Target, a YCII-related domain-containing protein from Nitrososphaerota (residues unprefixed): MTEFIVLYNAPKSAQDKCKDMSPDEMSKMMEAWMKWAENCGEHLVDMGSILGNGKHLDTSGSTSSSSEVGGYSIMQADNVAKVEELLKENPHLKMGDGFHIEIHEKMPLPKC

Starting antibody Fv (heavy chain H: and light chain L:, each numbered sequentially): VH: EVQLVQSGAEVKKPGASVKVSCKASGYDDDALLAHWVRQAPGQGLEWMGRITPDSGKTNYAQKFQGRVTMTRDTSISTAYMELSRLRSDDTAVYYCARLSVFYWGQGTLVTVSS VL: QSVLTQPPSVSEAPRQRVTISCSGSSSLSGYFIVHWYQQLPGKAPKLLIYYDDNRLAGVSDRFSGSKSGTSASLAISGLQSEDEADYYCAALDMNRKIAVFGGGTKLTVL

Predicted structure:
């Protein structure tokens, strides 16, 4: 099976939204993620992590990241269509406007 | 307010089985994911496993694999934990809990003695 | 086998500050969420801190949680005699779909 990097994106203004959740809301969200992970079975290689404190680094130096990436997972399947099918049920897509998922195939290193 | 009410205390002999029930009331169907945790006298908390309500799928701690069975009856909002081939060191208070939603039952004392 | 290590006991004088550590073994993986529980004698555990550093409503602001990597800490400031209890950390390992409890820490206020 081919591995895919799954990136969970949210608007910067909405990334603070989770800190306003009640304990019950946070627990229901976590249960939804656990149910989704169970449904993925072997197709979910790594649930991943919440990401933050991002940096942008270029030849001019380092600044805070403007990226909307707030988390990641690692998935595997025979093709991207299967990954898309599983992700249609992912709780991230139910969080509101601007919440979206990017799926990238893990490519082999180029031969040089 | 969700309450988890467990079955009463039990006394068992070595080699027997025990089945503890945990009824959720006051109701939230989403809160049926049940974890089972035990505490031997003077000891810490020990996670035994969990059951997912929608699928009935279970994850058991390796220590209890082969001796524990977790089930549920969705029609009465009740989860069950059965522990077989009991030994004296299985004497403990057994709790059901919804760790994701932070509720614990009152505990069920199971005493295993000859 | 996943292990969370806590000191068996800690003690400190009234009105002082104490920190209870919770260290995870390398066998824990993936998304690692820590909760902290207080257990009074004869009672079921009571949640204090959820998801690493969130204080449950009604819990005194003298209690705080933090986490870095596989290590977490519960801090209690302004110690009072009613804080004497057993304290447990619990970790939820989302990749393995398991929970693990620390061994517990008995807090004594001298």
């Amino acid at each position: 099976m081919t591995e895919f990097i799954v990136l969970y994106n949210a608007p910067k203004s909405a990334q603070d939204k989770c800190k306003d959740m009640s304990p019950d809301e946070m627990s229901k969200m976590m249960e939804a993620w656990m149910k989704w992970a169970e449904n993925c079975g072997e197709h979910l290689v790594d649930m991943g992590s919440i990401l933050g404190n991002g940096k942008h680094l270029d030849t001019s130096g380092s600044t805070s990241s403007s990226s909307e990436v707030g988390g990641y997972s690692i998935m595997q399947a025979d093709n991207v269509a299967k990954v898309e099918e599983l992700l249609k049920e992912n709780p991230h897509l139910k969080m509101g406007d601007g919440f979206h998922i990017e799926i990238h195939e893990k490519m082999p290193l180029p031969k040089c | 307010e969700v309450q988890l009410v467990q079955s009463g205390a039990e006394v068992k002999k070595p080699g027997a089985s025990v089945k503890v029930s945990c009824k959720a009331s006051g109701y939230d169907d989403d809160a049926l994911l049940a974890h089972w945790v035990r505490q031997a006298p003077g000891q810490g908390l020990e996670w035994m496993g969990r059951i997912t309500p929608d699928s009935g799928k279970t994850n058991y701690a390796q220590k209890f694999q082969g001796r524990v069975t977790m089930t549920r009856d969705t029609s009465i909002s009740t989860a069950y934990m059965e522990l077989s081939r009991l030994r004296s060191d299985d004497t403990a208070v057994y709790y059901c809990a919804r760790l994701s939603v932070f509720y614990w039952g009152q505990g069920t004392l199971v005493t295993v003695s000859s | 086998q996943s292990v969370l290590t806590q000191p068996p006991s800690v003690s400190e004088a009234p009105r002082q500050r104490v920190t209870i550590s919770c260290s995870g073994s390398s066998s824990l993986s993936g998304y690692f969420i820590v909760h902290w529980y207080q257990q009074l004698p004869g009672k079921a555990p009571k949640l204090l801190i959820y998801y690493d550093d969130n204080r449950l409503a009604g819990v005194s602001d003298r209690f705080s949680g933090s986490k870095s990597g596989t290590s977490a800490s519960l801090a209690i400031s302004g110690l009072q005699s009613e804080d004497e209890a057993d304290y447990y950390c619990a970790a939820l390992d989302m990749n393995r779909k398991i929970a693990v409890f620390g061994g517990g820490t008995k807090l004594t206020v001298l």

All structures and binding effects here are computed, not measured.

## Candidate 1

H:L33 touches E31, L:Y31 grazes the G48–I50 loop, and L:N54 grazes M26. How does the H:L33R + L:Y31V + L:N54V variant bind?

It is predicted to bind more weakly than the starting design, which remains the template, the best design so far. Its placement is too uncertain for contacts to explain why.

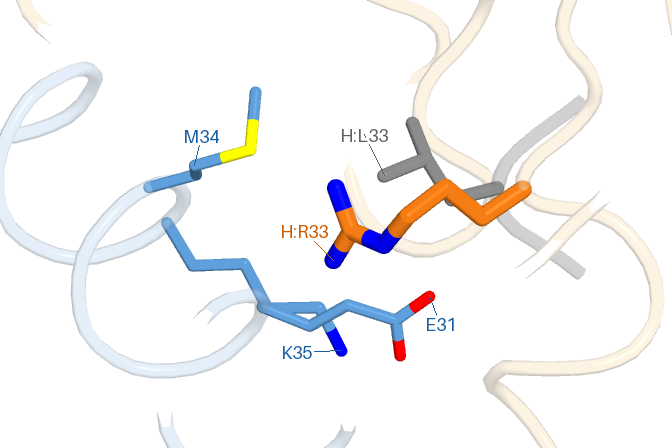
H:L33R, overlaid on the earlier pose near E31, M34 and K35, with the old side chain gray, the new orange and target residues blue. Each close-up shows one of several predicted models, with close polar atoms joined by dashes; only those that persist from model to model count as bonds in the text.

## Candidate 2

H:K57 rests against E38, and L:I33 against M30. Following H:K57L + L:I33F, how does binding compare?

Predicted binding is comparable, so the template stays. Both replacements keep those partners, though L:Y51 loses its hydrogen bond to the M26 backbone. The lysine's charge seems dispensable.

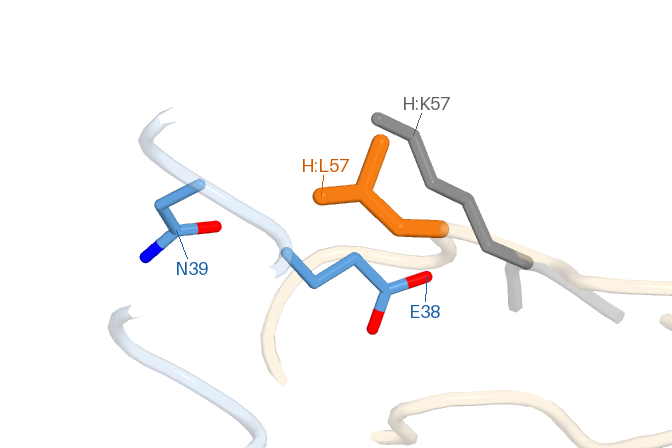
H:K57L beside E38 and N39.

## Candidate 3

H:A31 has no stable partner, while H:S100 touches E31 and makes a backbone hydrogen bond to S27. What does H:A31D + H:S100L do?

It enhances predicted binding and becomes the template. H:D31 forms a salt bridge and backbone hydrogen bond with K35. H:L100 covers S27, M30 and E31, its backbone bonding to E31, and H:R50 gains a salt bridge to E38. Charge pairing and fuller packing may both contribute.

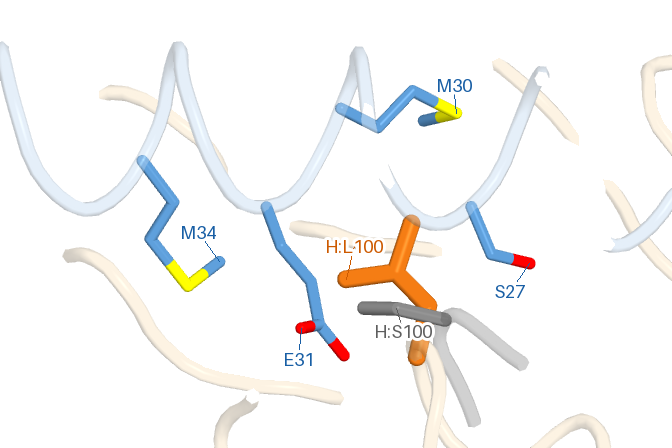
H:S100L among S27, M30, E31 and M34.

## Candidate 4

H:L100 covers S27, M30 and E31, L:Y31 grazes G48, and L:K97 meets A37 and E38. How does the H:L100P + L:Y31W + L:K97L variant bind?

It is predicted to bind more tightly and is carried forward. H:P100 keeps S27 and M30, L:W31 reaches M30, W33 and M47, and L:L97 adds M34. H:R98 gains salt bridges to D24 and E31 and a hydrogen bond to S27. Burying more nonpolar surface probably helps, though no change is isolated.

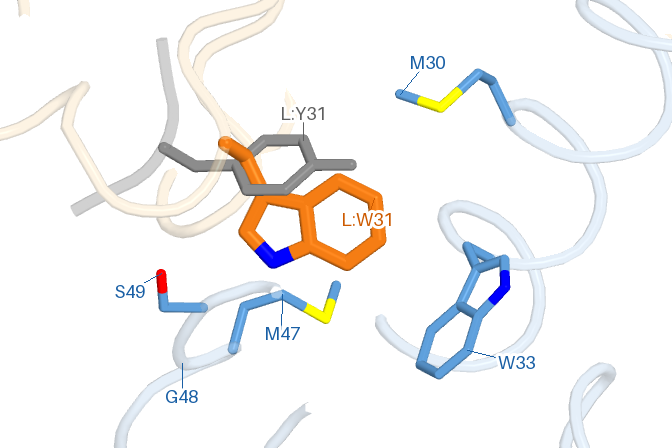
L:Y31W near M30, W33 and M47.

## Candidate 5

L:G30 skims G48–I50, and L:Y51 contacts C18 and M26. Following L:G30R + L:Y51W, how does binding compare?

Predicted binding is worse than the template's. L:R30 touches S49, and L:W51 meets M26, M29 and M30. H:R98 loses its bonds to S27 and E31, suggesting that the added bulk shifts the binder.

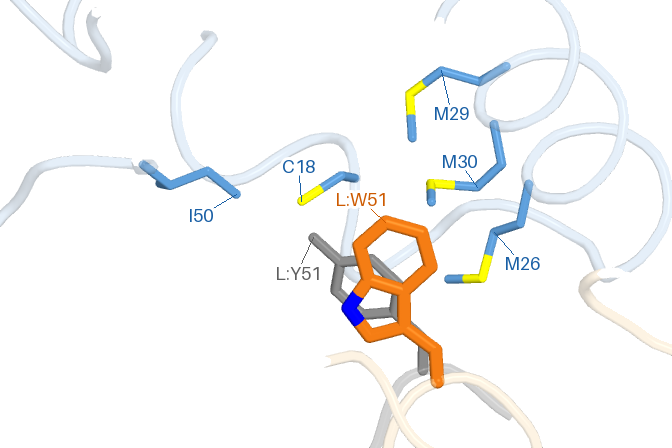
L:Y51W near C18, M26, M29 and M30.

## Candidate 6

Again L:G30 skims the loop, L:I33 touches M30, and L:Y51 meets C18 and M26. What does L:G30Q + L:I33M + L:Y51F do?

It impairs predicted binding. L:Q30 only brushes S49, L:M33 keeps M30, and L:F51 trades C18 for S27 and M30. Lost polar bonds may be responsible: those from H:R98 to D24 and S27, and from L:Y50 to the M21 backbone.

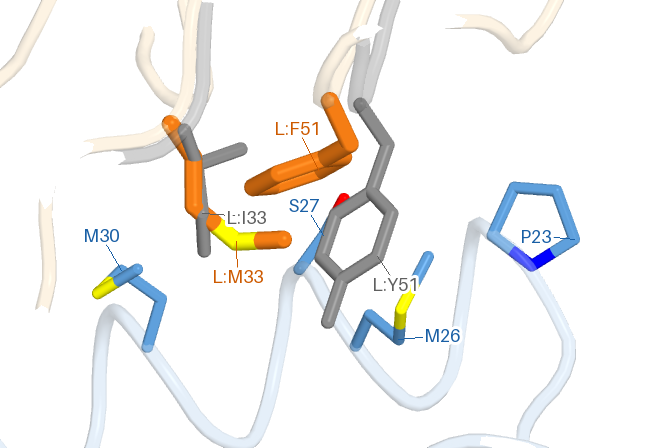
L:Y51F + L:I33M near M26, S27 and M30, with the old binder overlaid on the new pose.

## Candidate 7

H:R98 bonds with D24, S27 and E31, while L:G30 skims the loop. How does the H:R98W + L:G30Y variant bind?

It is predicted to bind more weakly than the template. Neither ring finds a lasting partner. Tryptophan cannot replace arginine's positive charge between the acidic residues, a likely cost.

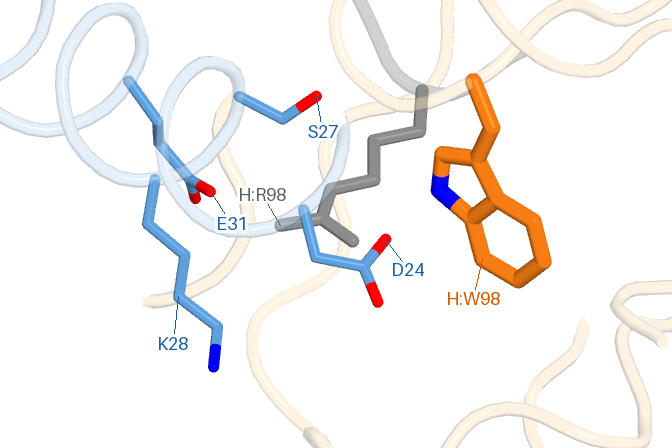
H:R98W near D24, S27 and E31.

## Candidate 8

H:P100 lies against S27 and M30, and L:I33 also touches M30. Following H:P100G + L:I33V, how does binding compare?

Predicted binding is far worse. H:G100 offers only a backbone hydrogen bond to E31, L:V33 loses contact, and H:R98 loses its bonds to D24 and S27. Replacing rigid proline with flexible glycine may loosen CDR-H3 as well as remove packing.

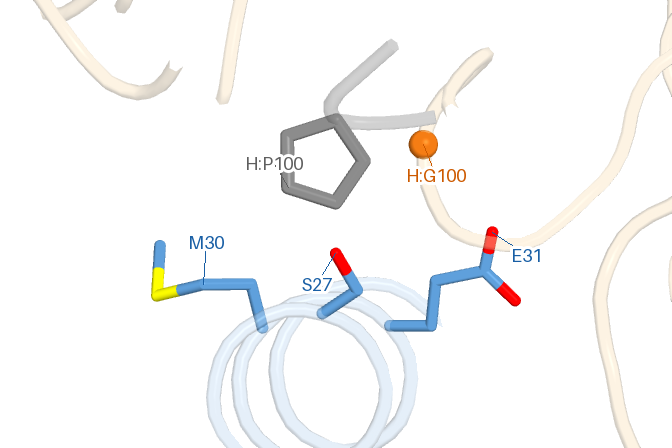
H:P100G beside S27, M30 and E31.

## Candidate 9

H:L33 touches E31, and H:F102 contacts P23, M26 and S27. What does H:L33M + H:F102E do?

It enhances predicted binding, giving a new template. H:M33 adds M34 and H:V101 gains P23, while H:E102 has no stable partner. Flexible methionine may fit the helix better, but the contacts do not explain why losing phenylalanine is tolerated.

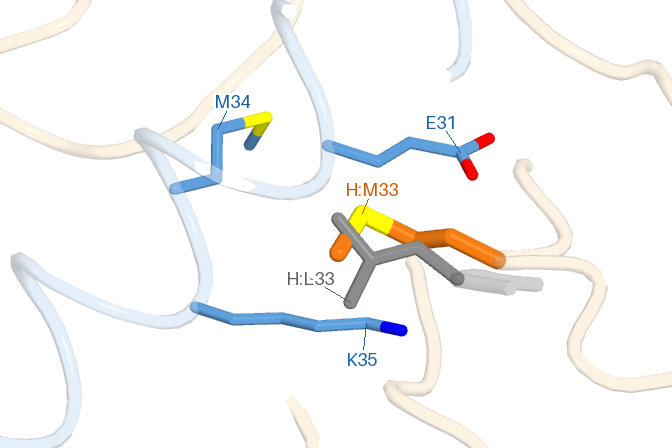
H:L33M beside E31, M34 and K35.

## Candidate 10

H:D28 makes no lasting target contact. How does the H:D28T variant bind?

It is predicted to bind about as the template does and is not kept. Threonine also finds no partner, so probably little changes at the interface.

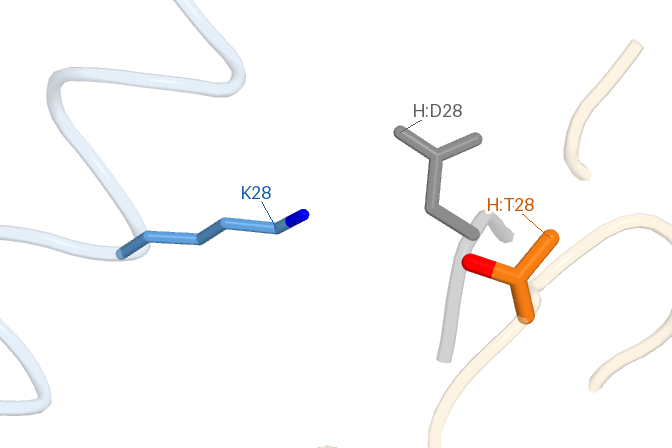
H:D28T near K28.

## Candidate 11

H:L99 brushes S27, and L:G30 skims G48–I50. Following H:L99H + L:G30H, how does binding compare?

Predicted binding is far worse. H:H99 settles against S27, while L:H30 only grazes D46, G48 and Y72. The loss of H:R98's salt bridges to D24 and E31 plausibly outweighs any new packing.

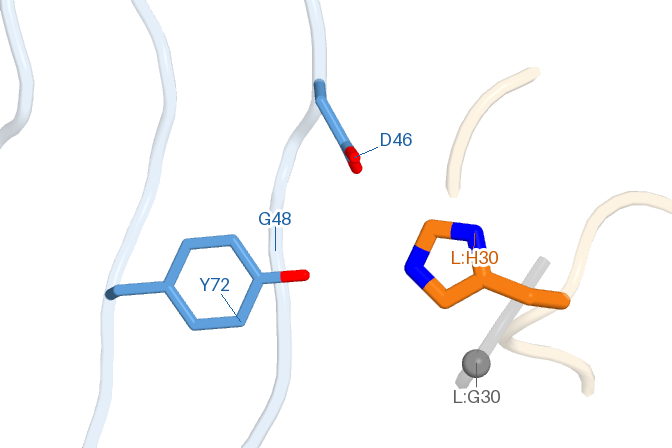
L:G30H near D46, G48 and Y72, with the old binder overlaid on the new pose.

## Candidate 12

H:M33 meets E31 and M34, H:V101 meets P23 and S27, and L:I33 now only grazes M30. What does H:M33F + H:V101L + L:I33Y do?

It impairs predicted binding. H:F33 adds K35, H:L101 keeps the same partners, and L:Y33 contacts M30 and I50. Yet the H:R98 bridge to D24 and the L:Y50 bond to M21 disappear, perhaps because larger side chains push those partners apart.

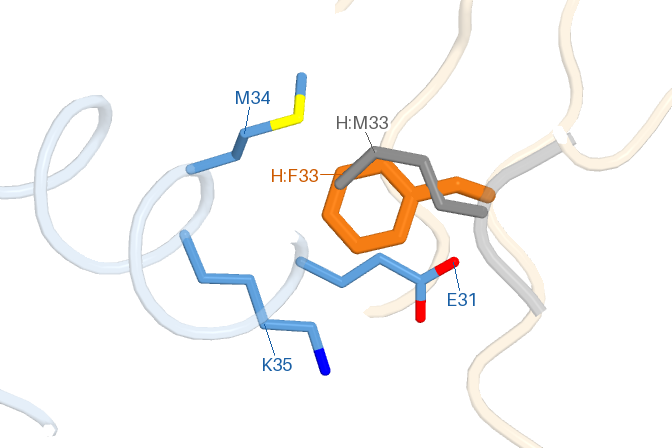
H:M33F beside E31, M34 and K35.

## Candidate 13

L:I33 still only grazes M30. How does the L:I33G variant bind?

It is predicted to bind more tightly and becomes the template. Glycine makes no lasting contact, but L:W31 leaves M30 to reach Y8 and hydrogen-bond with the M47 backbone, while H:P100 regains M30. Removing the side chain probably lets CDR-L1 settle more favorably.

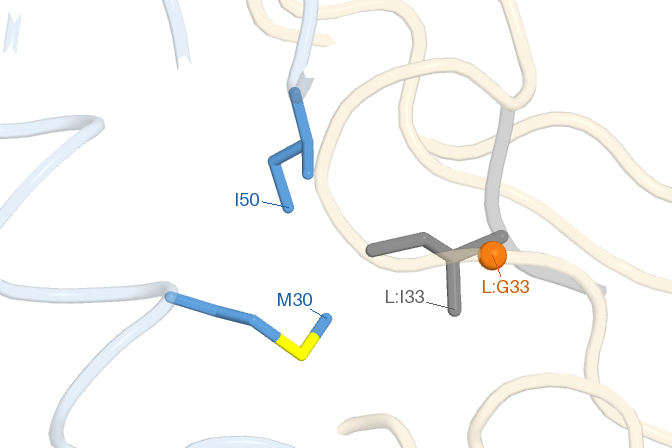
L:I33G near M30 and I50.

## Candidate 14

L:L56 touches P23, L:L92 touches M30, and L:L97 spans M34, A37 and E38. Following L:L56R + L:L92I + L:L97F, how does binding compare?

Predicted binding is worse. L:I92 adds M34, but L:R56 loses P23 and L:F97 retains only A37. Leucine seems to fit the latter two sites better than a charged group or rigid ring.

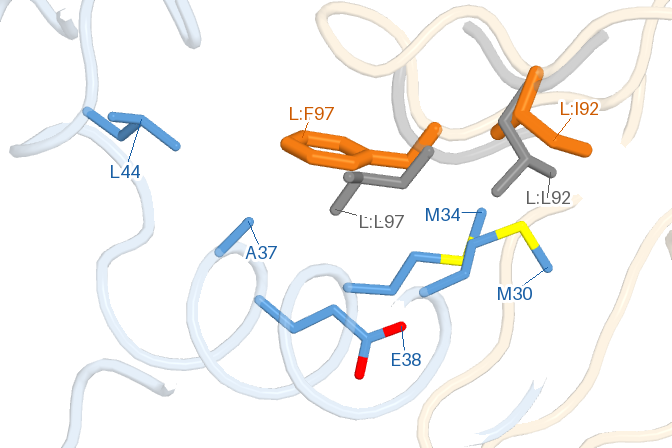
L:L97F + L:L92I near M30, M34, A37 and E38.

## Candidate 15

L:F32 nestles among M26, M29, M30 and W33. L:Y50 contacts S22 and P23 and bonds to the M21 backbone. What does L:F32R + L:Y50S do?

It greatly impairs predicted binding. L:R32 bonds to the G48 backbone but keeps only M30 of that cluster, and L:S50 merely brushes P23. H:R98 also loses D24. Stripping aromatic cover from a nonpolar surface is a likely cause.

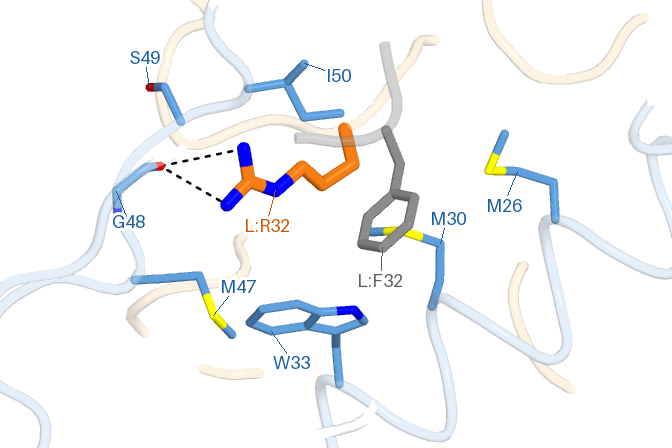
L:F32R near M26, M30, W33 and G48.

## What the predictions favor

The best design is candidate 13, predicted to bind far better than the start: VH: EVQLVQSGAEVKKPGASVKVSCKASGYDDDDLMAHWVRQAPGQGLEWMGRITPDSGKTNYAQKFQGRVTMTRDTSISTAYMELSRLRSDDTAVYYCARLPVEYWGQGTLVTVSS VL: QSVLTQPPSVSEAPRQRVTISCSGSSSLSGWFGVHWYQQLPGKAPKLLIYYDDNRLAGVSDRFSGSKSGTSASLAISGLQSEDEADYYCAALDMNRLIAVFGGGTKLTVL

It carries H:A31D + H:L33M + H:S100P + H:F102E + L:Y31W + L:I33G + L:K97L, of which only L:I33G is tested alone.

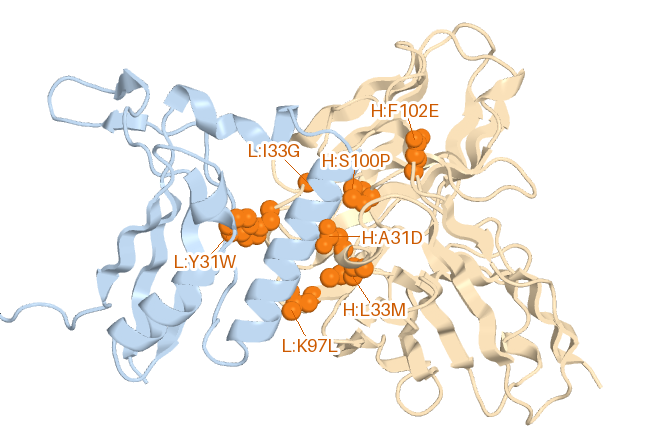
The final complex, with the target pale blue, the binder pale orange and side chains that differ from the start as orange spheres.

The predictions favor nonpolar cover for the target's methionine-rich face: aromatic rings at L:W31, L:F32, L:Y50 and L:Y51, aliphatic side chains at H:M33, L:L56, L:M94 and L:L97, and compact H:P100. Around these they favor charge pairing, especially H:R98 with D24 and E31, and also H:R50 with E38.

They also favor glycines at L:G30 and L:G33, flanking the CDR-L1 aromatics. Every candidate that enlarges L:G30 fares worse, though always alongside other changes. The moves to avoid appear to be replacing the aromatics with polar residues, putting glycine at H:100, and adding bulk that gains contact at the expense of H:R98's salt bridges.